Designing a nanobody against an actinomycete acyl carrier protein

A tyrosine is the only aromatic residue at this site on the acyl carrier protein from Actinomycetes. It lies beside a helix that mixes leucines and isoleucine with aspartates and runs into an acidic loop. Every structure and outcome here reflects how a structure prediction model sees the interface, and none is a laboratory measurement.

Target sequence: MSADRPDSGVDLIADILADLLDLESEQVTADTPLTAIDGWDSVNALRVLVYLERSSGASVDYERFTAATTVADLAALVAPVPANEGPVR

Starting nanobody: EVQLVESGGGVVQPGGSLRLSCAASGFLLSDGKMYWYRQAAGIERELIASINPLGGTNYVDSVKGRFTISRDNSENTMYLQMNSLRAEDTGLYYCARREIIAIGGYRRYEYWGQGTLVTVSS

This is the structural model for those sequences.
Amino acid sequence: MSADRPDSGVDLIADILADLLDLESEQVTADTPLTAIDGWDSVNALRVLVYLERSSGASVDYERFTAATTVADLAALVAPVPANEGPVR
Amino acid sequence: EVQLVESGGGVVQPGGSLRLSCAASGFLLSDGKMYWYRQAAGIERELIASINPLGGTNYVDSVKGRFTISRDNSENTMYLQMNSLRAEDTGLYYCARREIIAIGGYRRYEYWGQGTLVTVSS
Repeated sequence: MSADRPDSGVDLIADILADLLDLESEQVTADTPLTAIDGWDSVNALRVLVYLERSSGASVDYERFTAATTVADLAALVAPVPANEGPVR
Repeated sequence: EVQLVESGGGVVQPGGSLRLSCAASGFLLSDGKMYWYRQAAGIERELIASINPLGGTNYVDSVKGRFTISRDNSENTMYLQMNSLRAEDTGLYYCARREIIAIGGYRRYEYWGQGTLVTVSS
């Protein structure tokens, strides 16, 4: 199976950061430290948490969220859902 | 239900001004990035301005200094103030919102209004 898509969870986080903080997605990798992200602070971290919960439709584990230090750590909070989705417009 | 409704278009002379409105329902404008696009006849839809949840704005060069995007969170309405209008600004203006969905797999999709027509003619 081709694994050319390196991590859809990282892509999700990159899109959220672009939407909230105007961060360009090419500048975001799995290893990117959260503290290196322009505009990352306690208020904007909460905005990201709320966005993740809205996007996923599920509660995010707050202790794991507060322990996250990299983009990959955030991506791990949103487990991929099996592909049995309805139409998305 | 998510809806975007543009208004404020009309006919204006070169050098004139218009203010477009984008009224949103079914979501809060402050929860994500919002966009203005325009489309002239025979041309692909063009992004012209955006505003992020923190109030940060971006513009394409052709409208910088003439157009100002803003929003009123209490009215859940976004605006585009257009000054110093030129014939090249004629077109159908759309507001847009991108939504990121992770339920059942990661997807992006966009909501668009119906558009409001701006005609700049002498």

Residues are numbered sequentially along each chain, not by an antibody scheme. At the start, the binder's CDR3 loop lies against the target's helices near Asp15, Tyr51 and Ser55, while CDR1 and CDR2 reach Asp19, Leu20 and Asp22. Edited residues always belong to the binder, and the partners they touch belong to the target.

1. What happens on changing lysine 33 to arginine, where the lysine meets the target's Asp19 and forms a salt bridge with Asp22? Result: The design is predicted to bind about as well, so the starting nanobody remains the current lead. Arg33 keeps those contacts and adds hydrogen bonds to the backbone of Ala18 and Leu21, with no evident benefit.

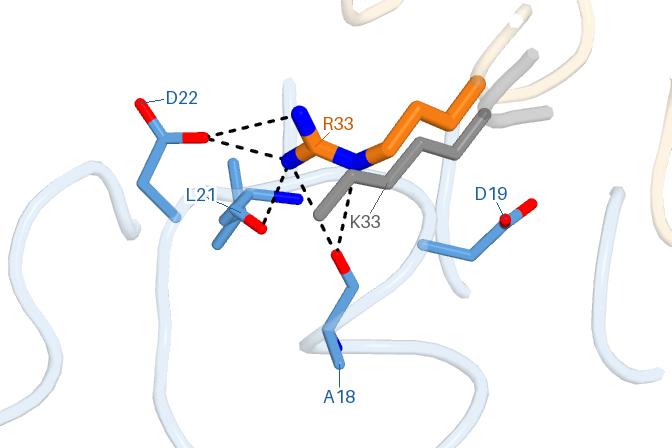
Lysine 33 to arginine, with the old side chain gray, the new one orange, and target Ala18, Asp19, Leu21 and Asp22 blue. In every panel, a dashed line is a polar contact in that particular model; a bond that most other predictions lack is treated as absent in the text.

2. In CDR3, Ile100 rests against the target's Asp15, Ile16 and Tyr51, and its backbone hydrogen-bonds to Ser55. What comes of changing isoleucine 100 to leucine? Result: The edit is expected to enhance affinity, and this design becomes the current lead. Leu100 has the same partners, so the contacts alone do not explain the gain. Branching farther from the backbone may let it fit this partly hydrophobic patch more comfortably.

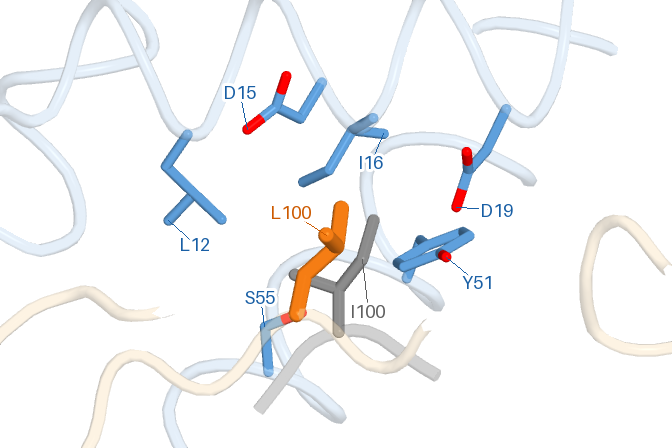
Isoleucine 100 to leucine, among target Leu12, Asp15, Ile16 and Tyr51.

3. How does a design fare with asparagine 52 to threonine, arginine 98 to lysine and leucine 100 to isoleucine? Asn52 hydrogen-bonds to the target's Asp22, Arg98 pairs with Asp19, and Leu100 sits against Ile16 and Tyr51. Result: By the model, it is about as likely to bind, and the current lead stands. Thr52 keeps the hydrogen bond and Ile100 the packing, while Lys98 only grazes Asp19. The binder's Lys33 loses its salt bridge, but its Glu99 gains one with target Arg54, so gains and losses may cancel.

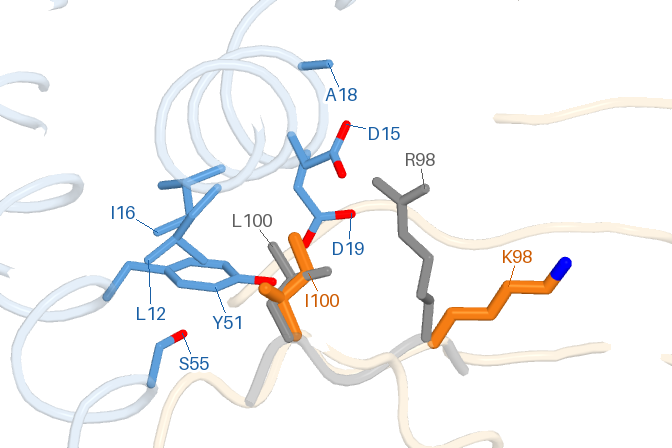
Leucine 100 to isoleucine and arginine 98 to lysine, near target Asp15, Ile16, Asp19 and Tyr51.

4. What about asparagine 52 to tyrosine, leucine 100 to methionine and tyrosine 106 to leucine? Asn52 meets the target's Asp22, Leu100 covers Ile16 and Tyr51, and Tyr106 lies along Asp11 and Leu12 while hydrogen-bonding to Asp15. Result: The design is predicted to bind worse and is dropped. The binder shifts, and although Tyr52 and Met100 reach additional residues, Leu106 moves to Pro6 and Ser8. The binder's Lys33 and Arg98 lose their salt bridges, suggesting that extra packing does not repay the lost polar contacts.

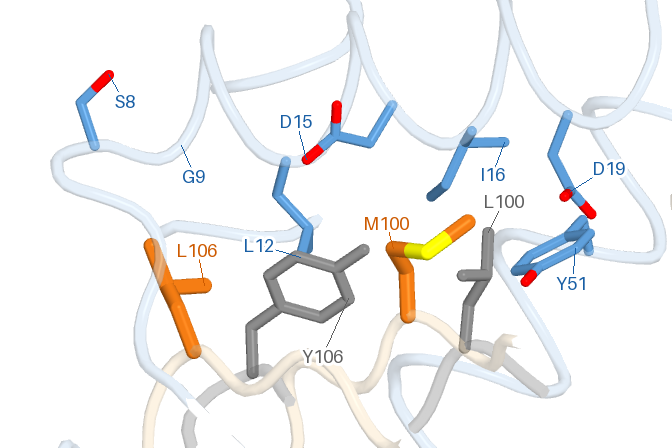
Leucine 100 to methionine and tyrosine 106 to leucine, near target Ser8, Leu12, Asp15 and Tyr51.

5. Lys33 and Asn52 both contact the target's Asp22, and Lys33 also leans on Asp19. What follows from lysine 33 to arginine together with asparagine 52 to arginine? Result: This design is more likely to bind, by the model, and takes over as the current lead. Arg52 hydrogen-bonds to the backbone of Ala18, Leu21 and Leu23 and forms salt bridges with Asp22 and Glu24, while Arg33 also pairs with Glu24. Arginine's broad, charged tip probably suits this cluster of carbonyls and acids. Since Arg33 alone makes little difference in design 1, the gain seems to need Arg52, alone or in partnership.

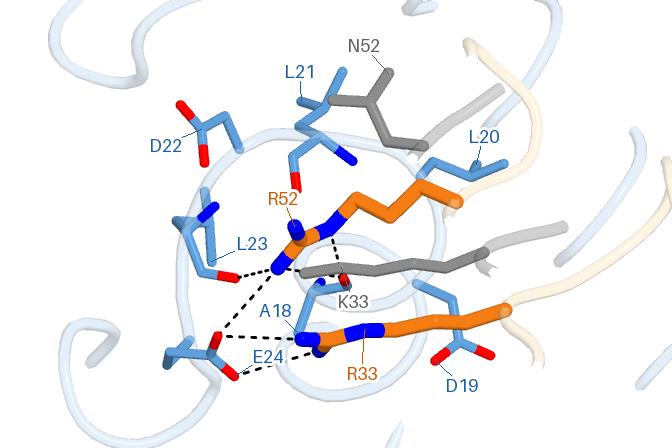
Asparagine 52 to arginine and lysine 33 to arginine, beside the target stretch from Ala18 to Glu24.

6. What is the effect of leucine 54 to valine, arginine 108 to lysine and tyrosine 109 to isoleucine? Leu54 touches the target's Arg47, Arg108 pairs with Asp15, and Tyr109 has no lasting partner. Result: Predicted to bind better, the design becomes the current lead with all three edits. Val54 settles against Leu20 and Leu21, Lys108 keeps the salt bridge, and Ile109 stays off the target. The binder's Arg52 now touches Leu20 too, so closer packing there may help, though no edit is tested alone.

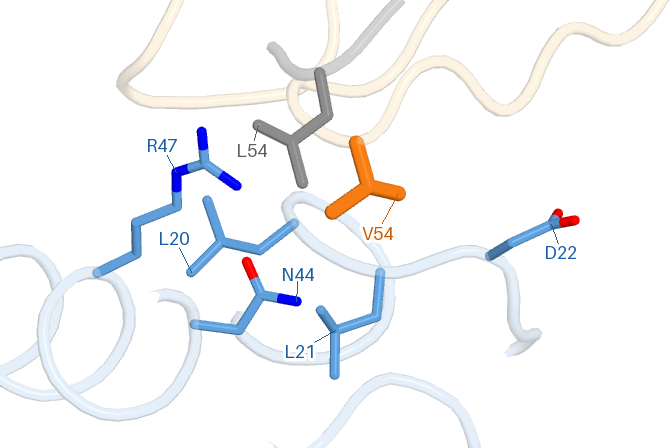
Leucine 54 to valine, near target Leu20, Leu21 and Arg47.

7. Val54 lies on the target's Leu20 and Leu21, and Ile103 on Ser56, Gly57 and Val88. How do valine 54 to serine and isoleucine 103 to aspartate play out? Result: Together they are expected to enhance affinity, and both pass into the current lead. Each new residue only brushes the target, and the binder's Asp31 loses its salt bridge with target Arg54. However, the binder's Arg98 now engages Asp15 through a salt bridge and a hydrogen bond to its backbone, so the benefit may be indirect.

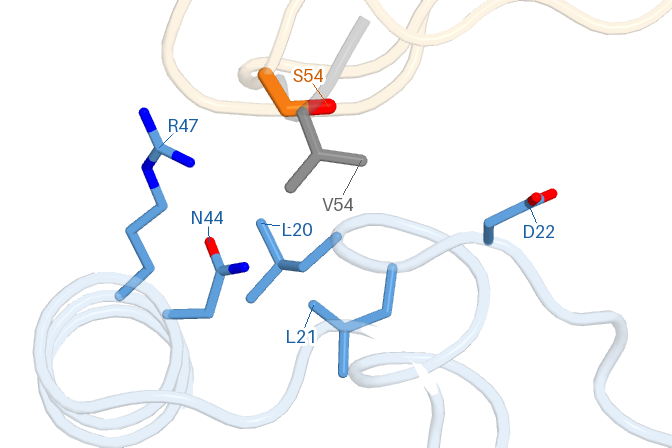
Valine 54 to serine, near target Leu20, Leu21 and Arg47.

8. Does changing glutamate 110 to aspartate matter, given that Glu110 makes no consistent contact with the target? Result: The edit is expected to reduce affinity and is not kept. Asp110 also stays clear of the target, yet the binder's Arg33 lets go of Glu24 and its Arg98 loses the hydrogen bond to Asp15's backbone, although its Glu99 gains a salt bridge. The shorter side chain may alter how CDR3 sits.

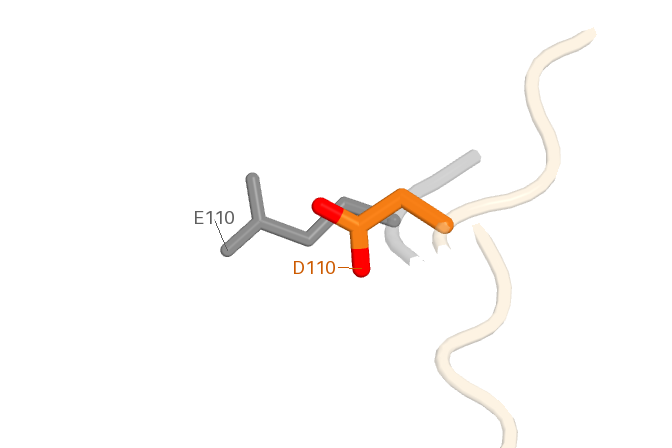
Glutamate 110 to aspartate, with no target residue close enough to draw.

9. What do arginine 33 to asparagine and tyrosine 106 to phenylalanine do? Arg33 contacts the target's Ala18, Asp19 and Glu24, while Tyr106 covers Ser8, Asp11 and Leu12 and hydrogen-bonds to Asp15. Result: The design is far less likely to bind, by the model, and the current lead stays. No reliable placement on the target emerges. Losing a positive charge and a hydroxyl plausibly weakens both ends of the interface, but their shares cannot be separated.

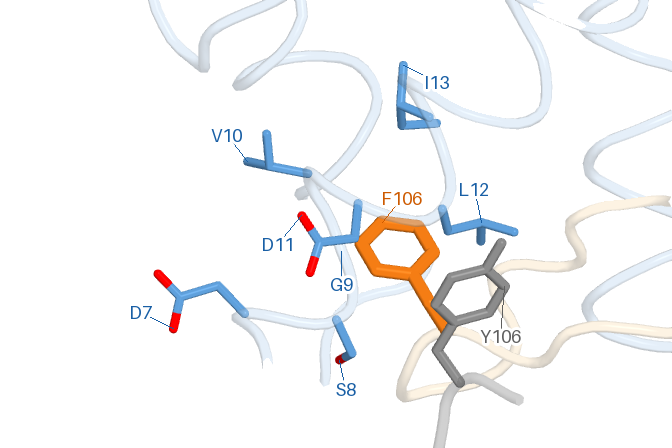
Tyrosine 106 to phenylalanine, laid onto the earlier design's pose near target Ser8, Asp11 and Leu12.

10. Asp31 hydrogen-bonds through its backbone to the target's Arg54, Asn58 skims Asp22 and Glu24, and Tyr106 lies along the helix from Ser8 to Asp15. What happens with aspartate 31 to glycine, asparagine 58 to serine and tyrosine 106 to alanine? Result: The design is predicted to bind far worse and is set aside. The model cannot place it with confidence. Removing the aromatic ring is a likely cause, though glycine may also loosen CDR1.

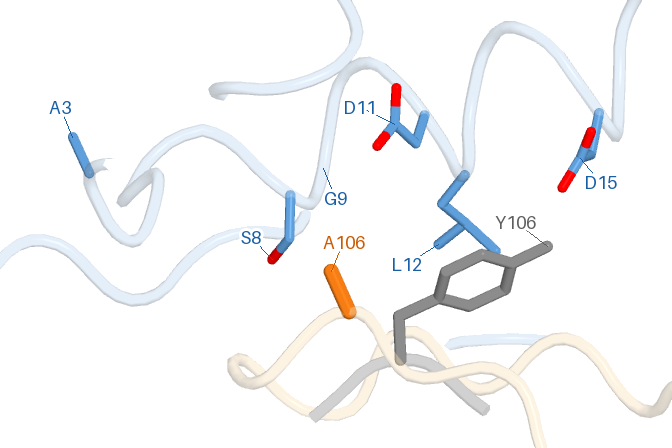
Tyrosine 106 to alanine, near target Ser8, Asp11, Leu12 and Asp15.

11. What if the edits are arginine 33 to lysine and arginine 52 to asparagine? Both arginines pair with the target's Glu24, and Arg52 also holds Asp22 and the nearby backbone. Result: By the model, the design is less likely to bind, so the current lead keeps its arginines. Lys33 still meets Ala18 and Asp19, but Asn52 merely rests on Leu20. The loss of salt bridges and hydrogen bonds to the acidic loop probably accounts for this, mirroring design 5.

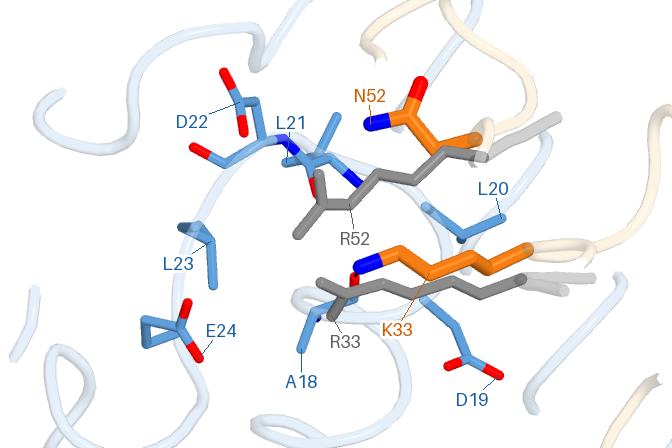
Arginine 52 to asparagine and arginine 33 to lysine, beside target Ala18 through Glu24.

12. How do arginine 33 to lysine, asparagine 58 to serine and aspartate 103 to phenylalanine combine? Arg33 reaches the target's Ala18, Asp19 and Glu24, Asn58 lightly touches the acidic loop, and Asp103 grazes Ser55 and Ser56. Result: These edits are expected to reduce affinity greatly and are discarded. Lys33 retains only Asp19, Ser58 has no steady partner, and Phe103 adds no real packing. The binder's Arg52 also loses Glu24, so a looser hold on the loop may contribute.

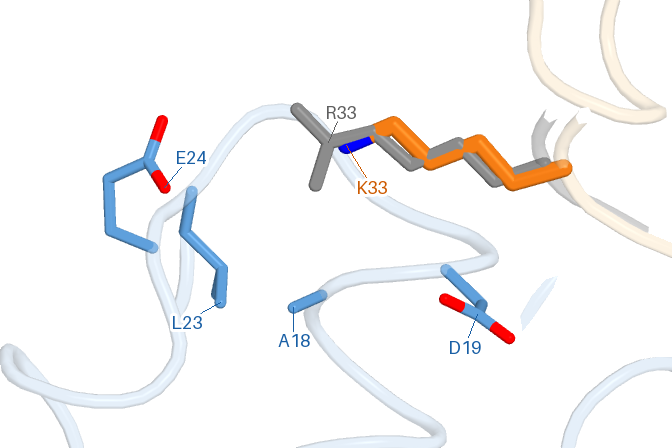
Arginine 33 to lysine, near target Ala18, Asp19, Leu23 and Glu24.

13. Arg33 and Arg52 span the target from Ala18 to Glu24, while Ser54 just reaches Leu20 and Arg47. What comes of arginine 33 to tyrosine, arginine 52 to serine and serine 54 to leucine? Result: The design is predicted to bind much worse than the current lead, which stands. Its position on the target is uncertain. Earlier leads tolerate Leu54, so removing both positive charges facing the acidic loop is the likelier cause.

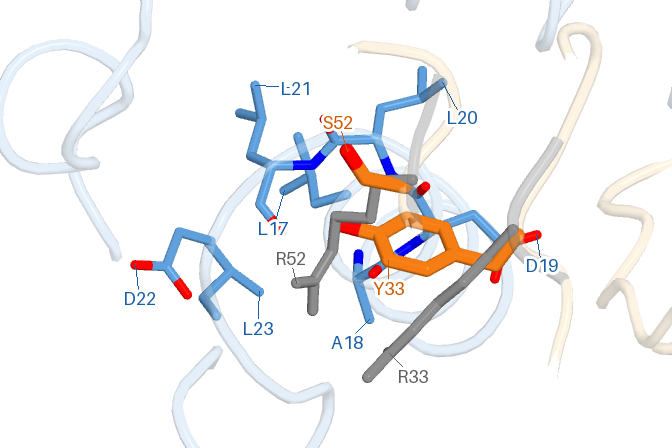
Arginine 52 to serine and arginine 33 to tyrosine, laid onto the earlier design's pose near target Ala18, Asp19 and Asp22.

14. What follows from arginine 33 to lysine and lysine 108 to arginine, where the old residues pair with the target's Glu24 and Asp15, respectively? Result: The model finds this design far less likely to bind, and neither edit is kept. There is no dependable arrangement whose contacts could explain so large a drop. Both edits preserve charge and restore starting residues, which suggests that their effect depends on the surrounding sequence.

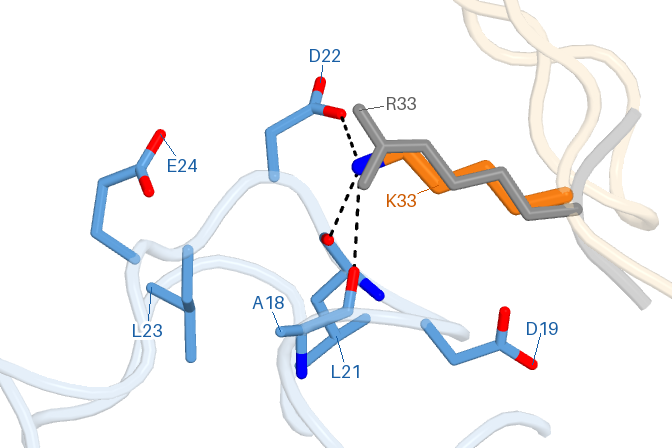
Arginine 33 to lysine, near target Ala18, Asp19, Asp22 and Glu24.

15. Arg98 bridges the target's Asp15 and Asp19, and Tyr106 covers Ser8, Asp11, Leu12 and Asp15. How does a design fare with arginine 98 to lysine and tyrosine 106 to arginine? Result: It is predicted to bind far worse, leaving the current lead in place. Lys98 hardly reaches the target, and Arg106 touches Asp11 and pairs with Asp15 but leaves Ser8 and Leu12. The binder's Lys108 loses its salt bridge, and its Arg33 and Arg52 lose Glu24. Added charge apparently cannot replace well-placed side chains.

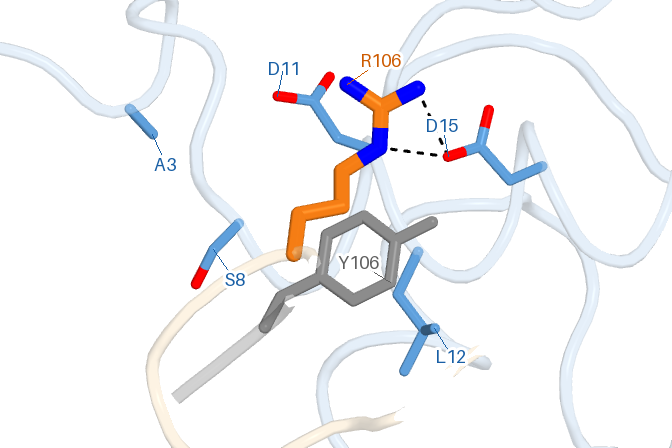
Tyrosine 106 to arginine, near target Ser8, Asp11, Leu12 and Asp15.

16. What about serine 54 to aspartate and lysine 108 to leucine? Ser54 brushes the target's Leu20 and Arg47, and Lys108 forms a salt bridge with Asp15. Result: The pair is expected to reduce affinity sharply and is not carried forward. The model settles on no trustworthy complex. Adding an acid and removing a base probably both work against this acidic surface, though neither edit is isolated.

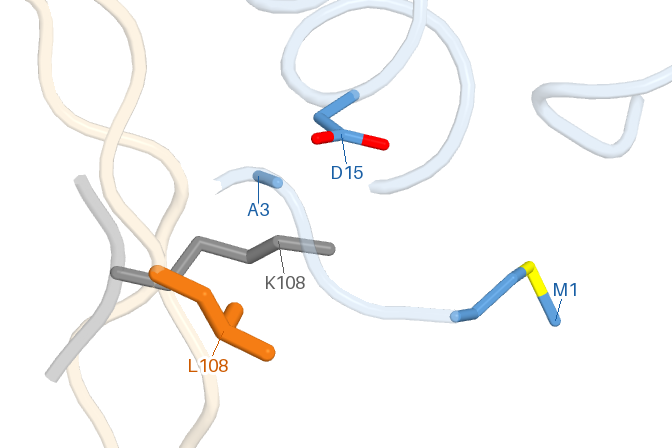
Lysine 108 to leucine, laid onto the earlier design's pose near target Met1, Ala3 and Asp15.

The best overall is design 7, which differs from the start by Arg33, Arg52, Ser54, Leu100, Asp103, Lys108 and Ile109. It is predicted to bind far better than the starting nanobody, with moderate confidence in the modelled interface.

Final sequence: EVQLVESGGGVVQPGGSLRLSCAASGFLLSDGRMYWYRQAAGIERELIASIRPSGGTNYVDSVKGRFTISRDNSENTMYLQMNSLRAEDTGLYYCARRELIADGGYRKIEYWGQGTLVTVSS

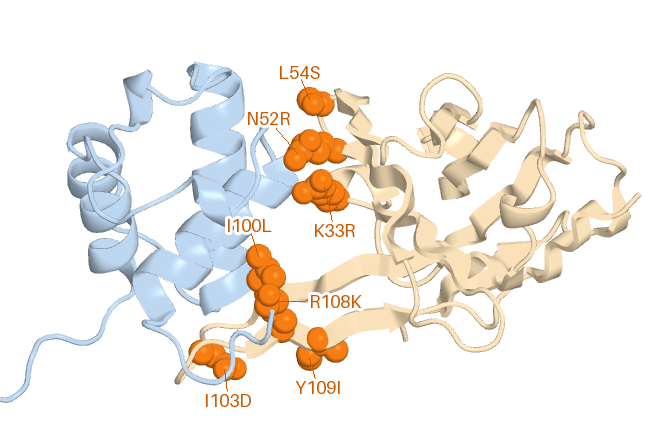
The whole final complex, with the target pale blue, the binder pale orange, and side chains that differ from the start as orange spheres.

What does this target want from a binder? The predictions favor well-placed positive charges on either side of a compact hydrophobic contact. Arginines at binder positions 33 and 52 meet the target's acidic loop, with Arg52 reaching both its carboxylates and its backbone. The binder's Arg98 pairs with target Asp15 and Asp19, and its Lys108 with Asp15. At binder position 100, leucine is favored over isoleucine against target Ile16 and Tyr51. Tyrosine at 106 offers a ring for target Leu12 and a hydrogen bond for Asp15, while binder positions 54 and 103 accept small polar residues.

The predictions argue against removing those positive charges, assuming that lysine can stand in for arginine, or replacing the binder's Tyr106, although these warnings all rest on combined edits. They also favor keeping glutamate at binder position 110, where even a conservative edit away from the target is expected to reduce affinity.